Client: The target is a bacterial GTPase Der C-terminal KH-domain-like domain-containing protein.

Target sequence: MDTSPLNDLVERSVRKNPMARFQNRSMSISYATQTGIKPPTFIFFVPHAKGVHFSYERYLMNAIRSEFGFDKVPIKLIFRKKR

Starting antibody Fv: VH: QVQLQQSGPGLVKPSGTLSLTCAVSGASISSRALLSWVRQSPGRGLEWIGGILNPEVTLYSPSLKSRVTMSVDQPKNQFSLHLTSVTAADTAVYYCARQSATSDYWGQGTLVTVSS VL: DIQLTQSPSSLSVSVGDRVTITCRASQAVYDFLAWYQQKPGKAPKLLLYAVSILYSGVPSRFSGSGSGTDFTLTISSLQPEDFATYYCQHELGLLFFGGGTKVEIK

Modelled complex:
Amino acid sequence: MDTSPLNDLVERSVRKNPMARFQNRSMSISYATQTGIKPPTFIFFVPHAKGVHFSYERYLMNAIRSEFGFDKVPIKLIFRKKR
Amino acid sequence: QVQLQQSGPGLVKPSGTLSLTCAVSGASISSRALLSWVRQSPGRGLEWIGGILNPEVTLYSPSLKSRVTMSVDQPKNQFSLHLTSVTAADTAVYYCARQSATSDYWGQGTLVTVSS
Amino acid sequence: DIQLTQSPSSLSVSVGDRVTITCRASQAVYDFLAWYQQKPGKAPKLLLYAVSILYSGVPSRFSGSGSGTDFTLTISSLQPEDFATYYCQHELGLLFFGGGTKVEIK
């Protein structure tokens, strides 16, 4: 899929439900892109990849399914430290 | 399917150390999941003790933080709880859990009694 | 610390009743609120997460609603297997449980 709709969804999602702080630092997603299709695979760039909670991953997964129609397929999410 | 099997002694002396291990089958302990310990005193509610978010990050309940450590044994696909300086107030059923974006699995529970 | 207060602490109900359990958070937990069911001698089982999303295999008679600090679990028509204790849990960073609500046969 195109990157712009994905990043629009991510921005709305983080605004609605902020990421938990990590070691007293704010967490956000600076950029997201799709890197695979079998299964659909999405990379998210964050300040601290090791601080991403399963509940937030689950939230993003459901948001992607609801917006883009991946209701019945496995989705893979990857979190990487932004440069 | 994913299964969590708990092991460890059910009787601990006061001031000793409570040690429990949770063996995971059907999923890698290295994948993104919170590896938690939860306890429940007899006739009381659930209390989250802490969880391993990844090998570098462990989260602890503030009330137990000074007495708790948790560890991962990746080759054995196991994670463990250590609670020091136990008293009768630590008598409870202890559960391990693996919580991920797609799944929520719990161990069978282990009653640990701190003898007076 | 974010505290979760459940009400009622217990209720006596009959099969077929609509059951409503509330959970109130001392601070905003956004949509990071889950519900668990626990039967005696058994581990808790996840029912709902993200306020209203059913976990795999959970019957549709269970539903959740609410936002911010006030949340509700509803069982539309109670079944015999639904007699249990129910816990809310917030999942914003740390994981804390409410005090539980025991649903028992009248």

Consultant: All structures and binding effects here are computed predictions, not measurements.

Client: Numbering each chain sequentially, with H: for heavy, L: for light and no prefix for the target, what does L:Y49K/L:I53F do?

Consultant: It ranks far lower. In the starting design, framework residue L:Y49 lies against R58 and hydrogen-bonds to N62, which L:I53 also touches. Lysine could repel R58 and phenylalanine could crowd N62, but the variant has no reliable pose to test either idea.

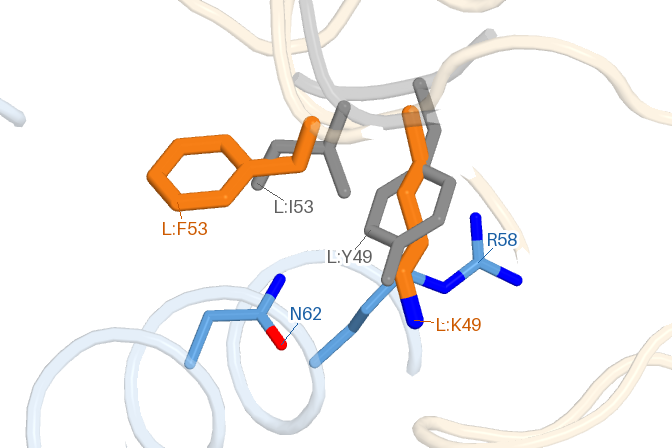
L:Y49K/L:I53F near R58 and N62, with old side chains gray, new ones orange and target residues blue. Here and below, any dashes link polar atoms that lie close in one sampled model; the discussion ignores those that don't recur across predictions.

Client: What about H:S100G/L:Y30S?

Consultant: Predicted binding is weaker. In CDR-H3, H:G100 gains a backbone hydrogen bond to R58, while in CDR-L1, L:S30 trades ring packing on P18 for a hydrogen bond to N17. New hydrogen bonds evidently don't guarantee improvement.

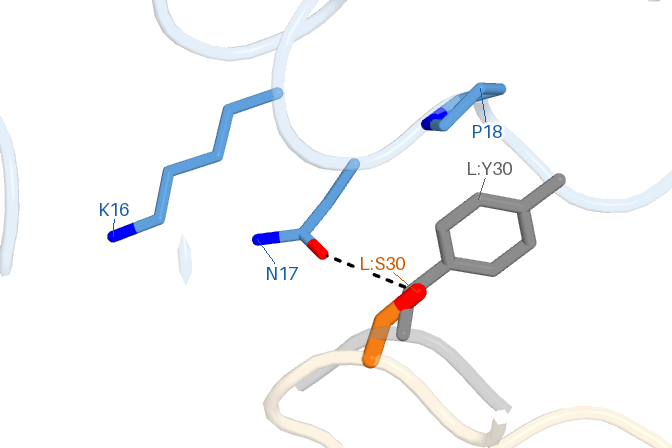
L:Y30S beside K16, N17 and P18.

Client: And L:Y30V/L:Y49W?

Consultant: This is a much poorer predicted binder. Valine loses P18 and only grazes K16 and N17. Tryptophan still covers R58 but lacks tyrosine's hydroxyl and its bond to N62. The L:D31 backbone bond to N17 and L:E91 packing on F54 also disappear, so the damage may spread.

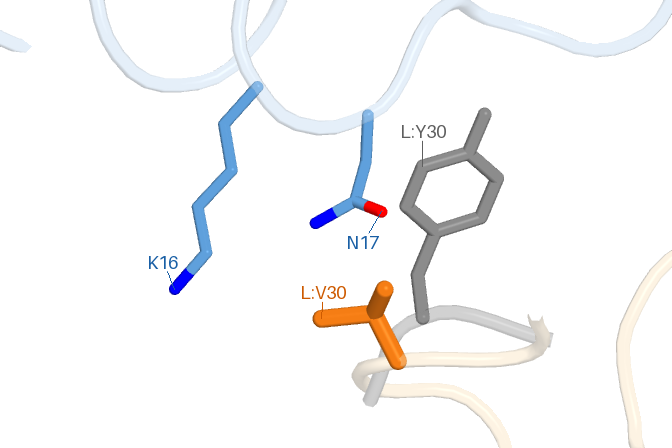
L:Y30V near K16 and N17, with the old binder overlaid on the new pose.

Client: How does H:S100N/L:G93N fare?

Consultant: It ranks about level, so the start remains the running best. H:N100 skims F54 and R58 as serine does. In CDR-L3, L:N93 keeps the hydrogen bond to the target's H53, which uses the backbone and needs no particular side chain.

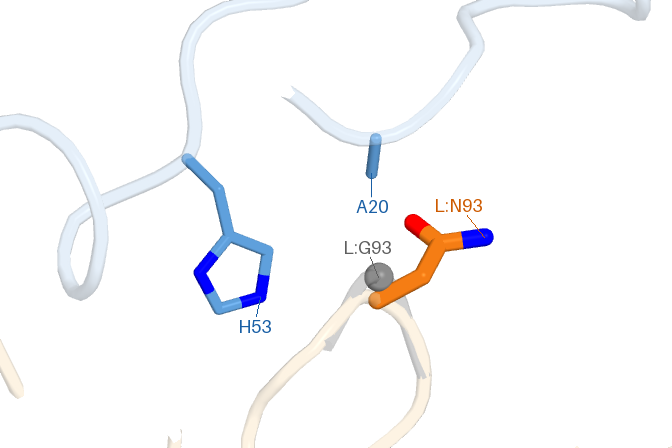
L:G93N with the target's A20 and H53.

Client: What happens with H:R32K/L:Y30S?

Consultant: Predicted binding is far weaker. H:R32 in CDR-H1 forms a salt bridge with E57 and rests against F79. Lysine keeps the bridge and bonds to the L77 backbone but loses F79, suggesting that arginine's flat end offers more than charge. However, L:S30 again swaps P18 for N17, and L:L95 leaves F54, so the cause is not isolated.

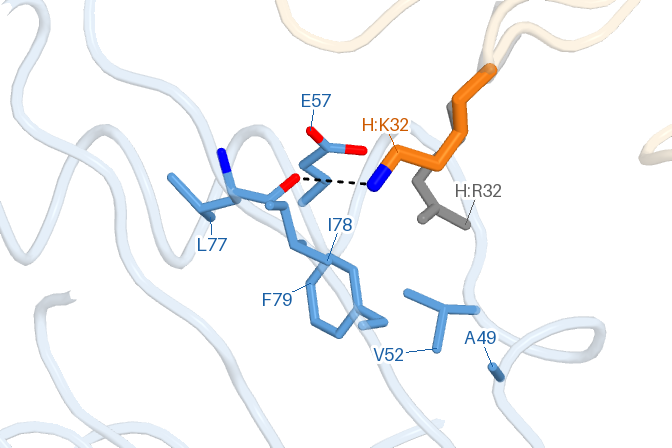
H:R32K among A49, V52, E57, L77, I78 and F79.

Client: And H:S100G/L:L92V?

Consultant: It ranks much lower. The antibody adopts a different pose, with the H:G100 backbone bonding to K38. L:L92 packs against A20, whereas the shorter valine has no lasting contact. The contacts don't reveal which mutation moves the pose.

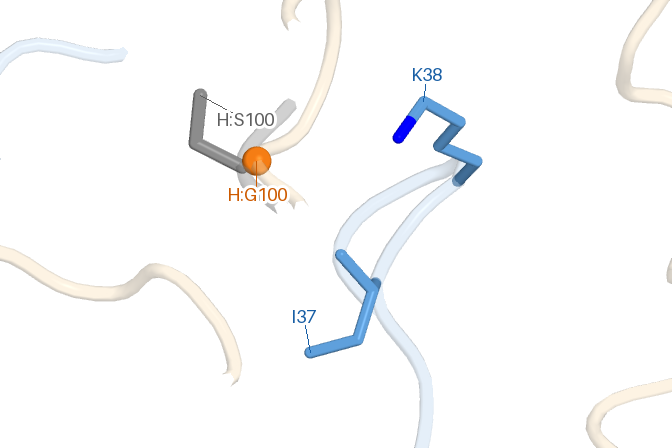
H:S100G near I37 and K38, with the old binder overlaid on the new pose.

Client: What does H:L53D/L:Y49H give?

Consultant: It is expected to be a weaker binder. In CDR-H2, H:L53 fits against the target's G51 and H53, while aspartate only brushes this loop, perhaps because a short, charged group prefers water. L:H49 retains R58 but loses the N62 hydrogen bond.

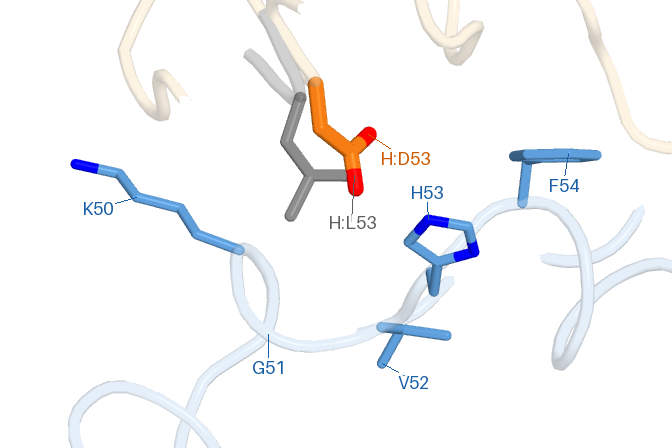
H:L53D beside the target's K50, G51, V52, H53 and F54.

Client: What about H:L34S/L:G93L?

Consultant: The pair ranks far lower. H:S34 in CDR-H1 still meets F54, though serine offers less hydrophobic surface. L:L93 reaches A20 but gives up the backbone bond to the target's H53. The L:E91 salt bridge to R58 and L:L95 packing on F54 also go, suggesting a displaced CDR-L3.

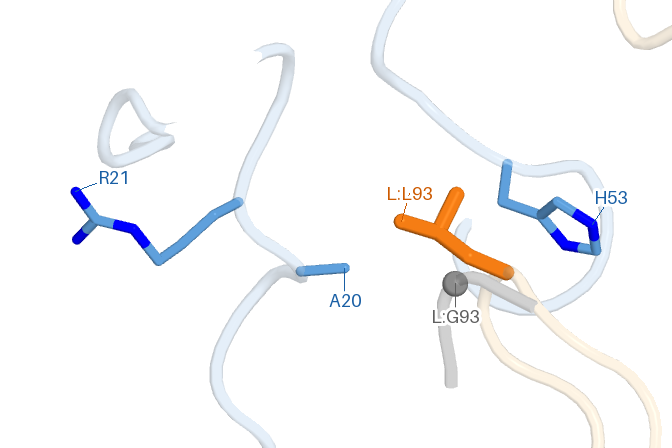
L:G93L near the target's A20, R21 and H53.

Client: How about H:R32M/L:E91K?

Consultant: Predicted binding is much weaker, and no dependable pose emerges. Methionine cannot replace the H:R32 salt bridge to E57, and lysine puts a positive charge where L:E91 pairs with R58. Either could plausibly hurt.

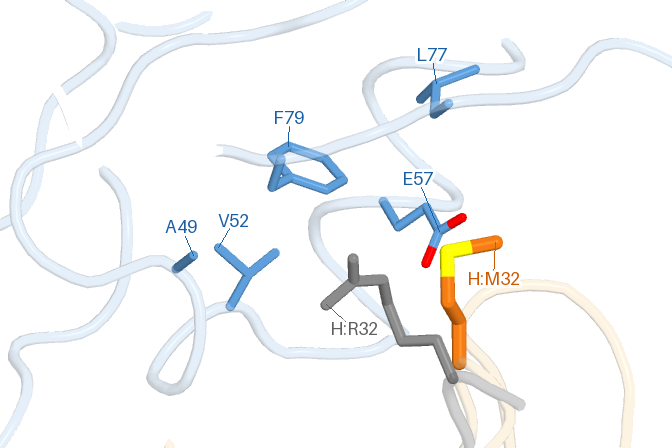
H:R32M overlaid on the earlier design's pose, near A49, V52, E57, L77 and F79.

Client: And H:E56W/L:I53G?

Consultant: That makes a far poorer predicted binder, leaving the start as the running best. Tryptophan in CDR-H2 still lies against K50 but forfeits glutamate's salt bridge, while glycine in CDR-L2 scarcely reaches N62. Nearby, H:L53 loses G51 and H:V57 loses F22, so the interface seems to loosen on both chains.

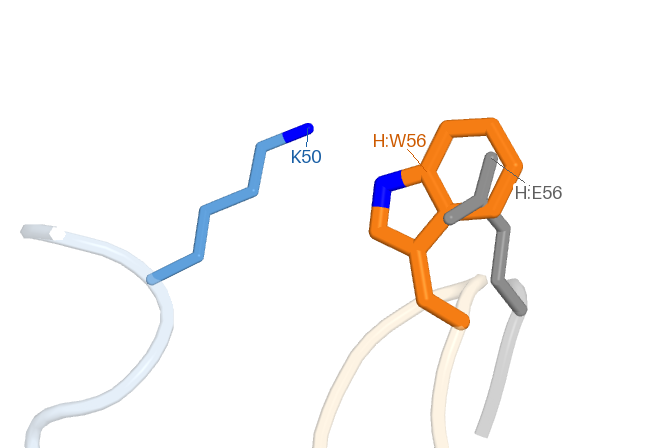
H:E56W beside K50, with the old binder overlaid on the new pose.

Client: What comes of H:S103G/L:E91Q?

Consultant: It ranks higher and becomes the running best. L:Q91 preserves the F54 packing and the backbone bond to S55, and replaces the R58 salt bridge with a hydrogen bond. Neither serine nor glycine at H:103 makes steady contact here. A neutral amide may be cheaper to bury, or glycine may relax CDR-H3, but this round cannot separate the two.

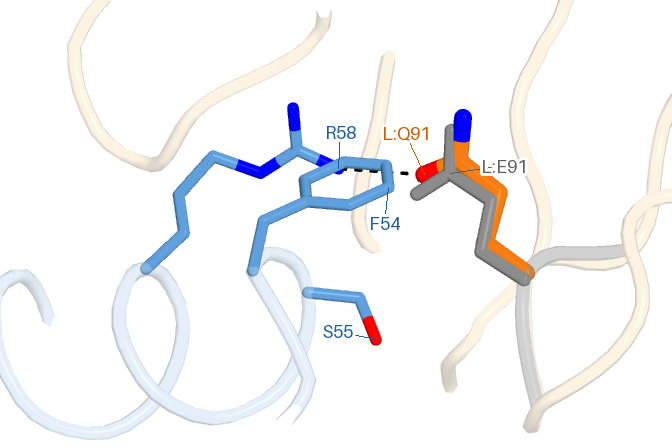
L:E91Q with F54, S55 and R58.

Client: On that design, what does H:P55S/H:S100D do?

Consultant: Predicted binding is stronger, so both mutations carry forward. H:D100 gains a backbone bond to R58, although H:A101 loses its E57 and R58 packing and L:Q91 loses its R58 bond. H:55 stays out of contact, but its neighbor H:N54 now bonds to the V52 backbone, and H:R32 to the A49 and V52 backbones. Removing proline may let CDR-H2 settle, or aspartate may suit the positive charge of R58.

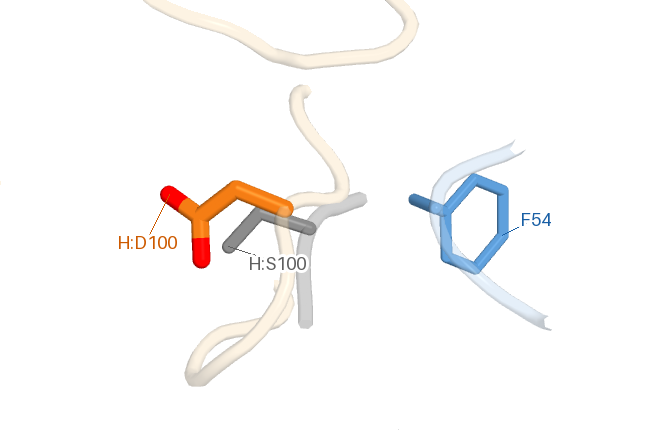
H:S100D near F54.

Client: And H:L34M/L:L92K?

Consultant: Predicted binding is essentially unchanged, and the running best stays. Methionine, also hydrophobic, covers F54 as leucine does. L:L92 only grazes A20 by now, and lysine is similarly peripheral.

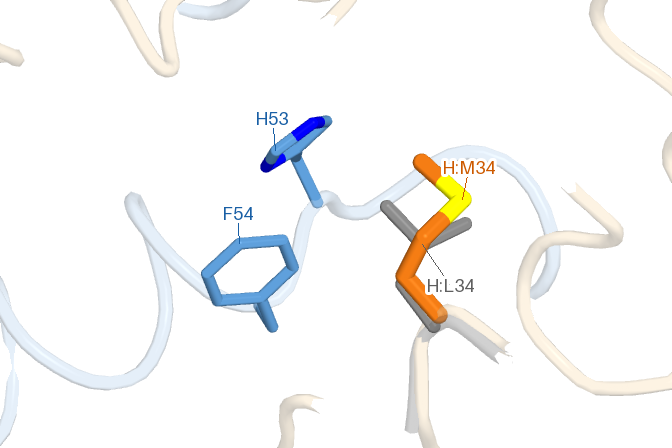
H:L34M beside the target's H53 and F54.

Client: What about L:F32I/L:Y49V?

Consultant: It ranks lower. The L:F32 ring in CDR-L1 spans N17, S55, Y56 and Y59, whereas isoleucine holds only Y56. Valine keeps R58 but cannot hydrogen-bond to N62, and L:D31 loses a bond to N17. Smaller, branched side chains seem to fill these sites poorly.

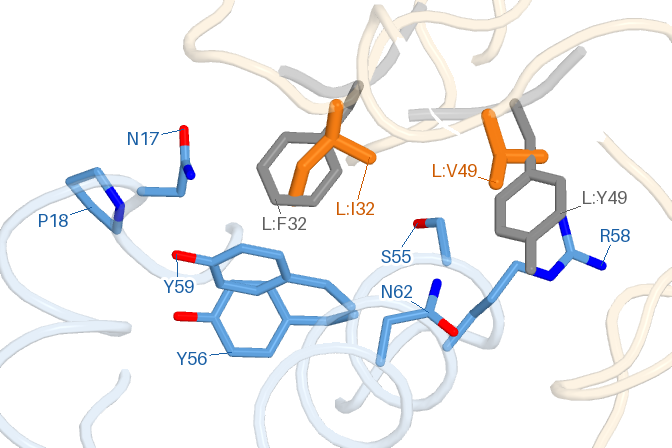
L:F32I/L:Y49V among N17, P18, S55, Y56, R58, Y59 and N62.

Client: How does L:Y30G/L:L92N compare?

Consultant: It ranks about the same and is not kept. Glycine gives up P18, and asparagine only brushes the target's A20, H53 and S55. Unless the effects cancel, P18 packing is dispensable here, which cautions against blaming L:30 for earlier losses.

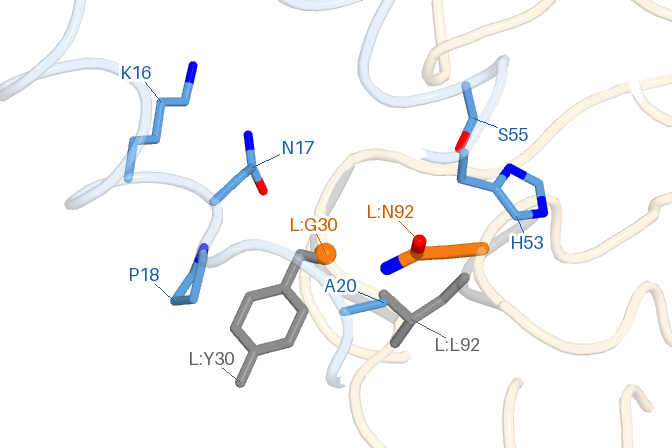
L:Y30G/L:L92N near the target's K16, N17, P18, A20, H53 and S55.

Client: Which design is best overall?

Consultant: The one carrying H:P55S/H:S100D/H:S103G/L:E91Q. It ranks far above the start and has a confidently predicted interface, in which the H:G103 backbone also bonds to R58.

Final sequences: VH: QVQLQQSGPGLVKPSGTLSLTCAVSGASISSRALLSWVRQSPGRGLEWIGGILNSEVTLYSPSLKSRVTMSVDQPKNQFSLHLTSVTAADTAVYYCARQDATGDYWGQGTLVTVSS VL: DIQLTQSPSSLSVSVGDRVTITCRASQAVYDFLAWYQQKPGKAPKLLLYAVSILYSGVPSRFSGSGSGTDFTLTISSLQPEDFATYYCQHQLGLLFFGGGTKVEIK

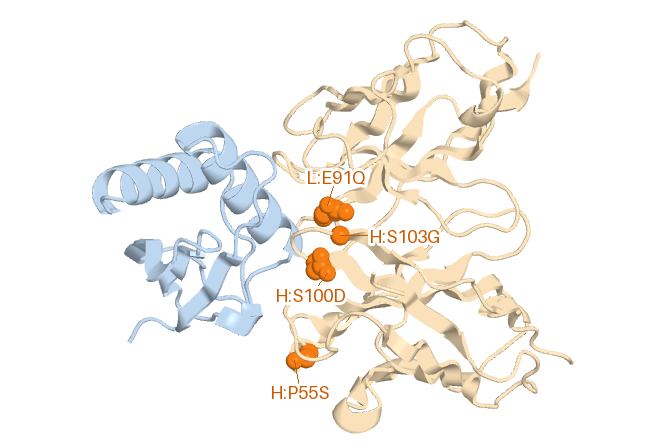
The whole final complex, with the target pale blue, the binder pale orange and side chains that differ from the start as orange spheres.

Client: What does this target want from a binder?

Consultant: The predictions favor surrounding F54 with hydrophobic side chains at H:34 and L:95, alongside H:Q99 and L:Q91. They favor arginine at H:32 for E57 and F79, leucine at H:53 against the target's G51 and H53, and acids at H:56 for K50 and L:31 for K16, though L:31 is never varied.

Aromatics suit L:32, against Y56 and Y59, and L:49, where every replacement for tyrosine appears in a lower-ranked design; L:I53 adds packing on N62. R58 appears content with CDR-H3 backbone bonds and a neutral L:91, while L:93 should keep its backbone bond to the target's H53. L:30 and L:92 look more tolerant, depending on context.

The predictions disfavor positive charge facing R58, losing the salt bridges to E57 or K50, and shrinking the side chains that pack closely. Because the mutations come in pairs, each single-position preference remains an inference.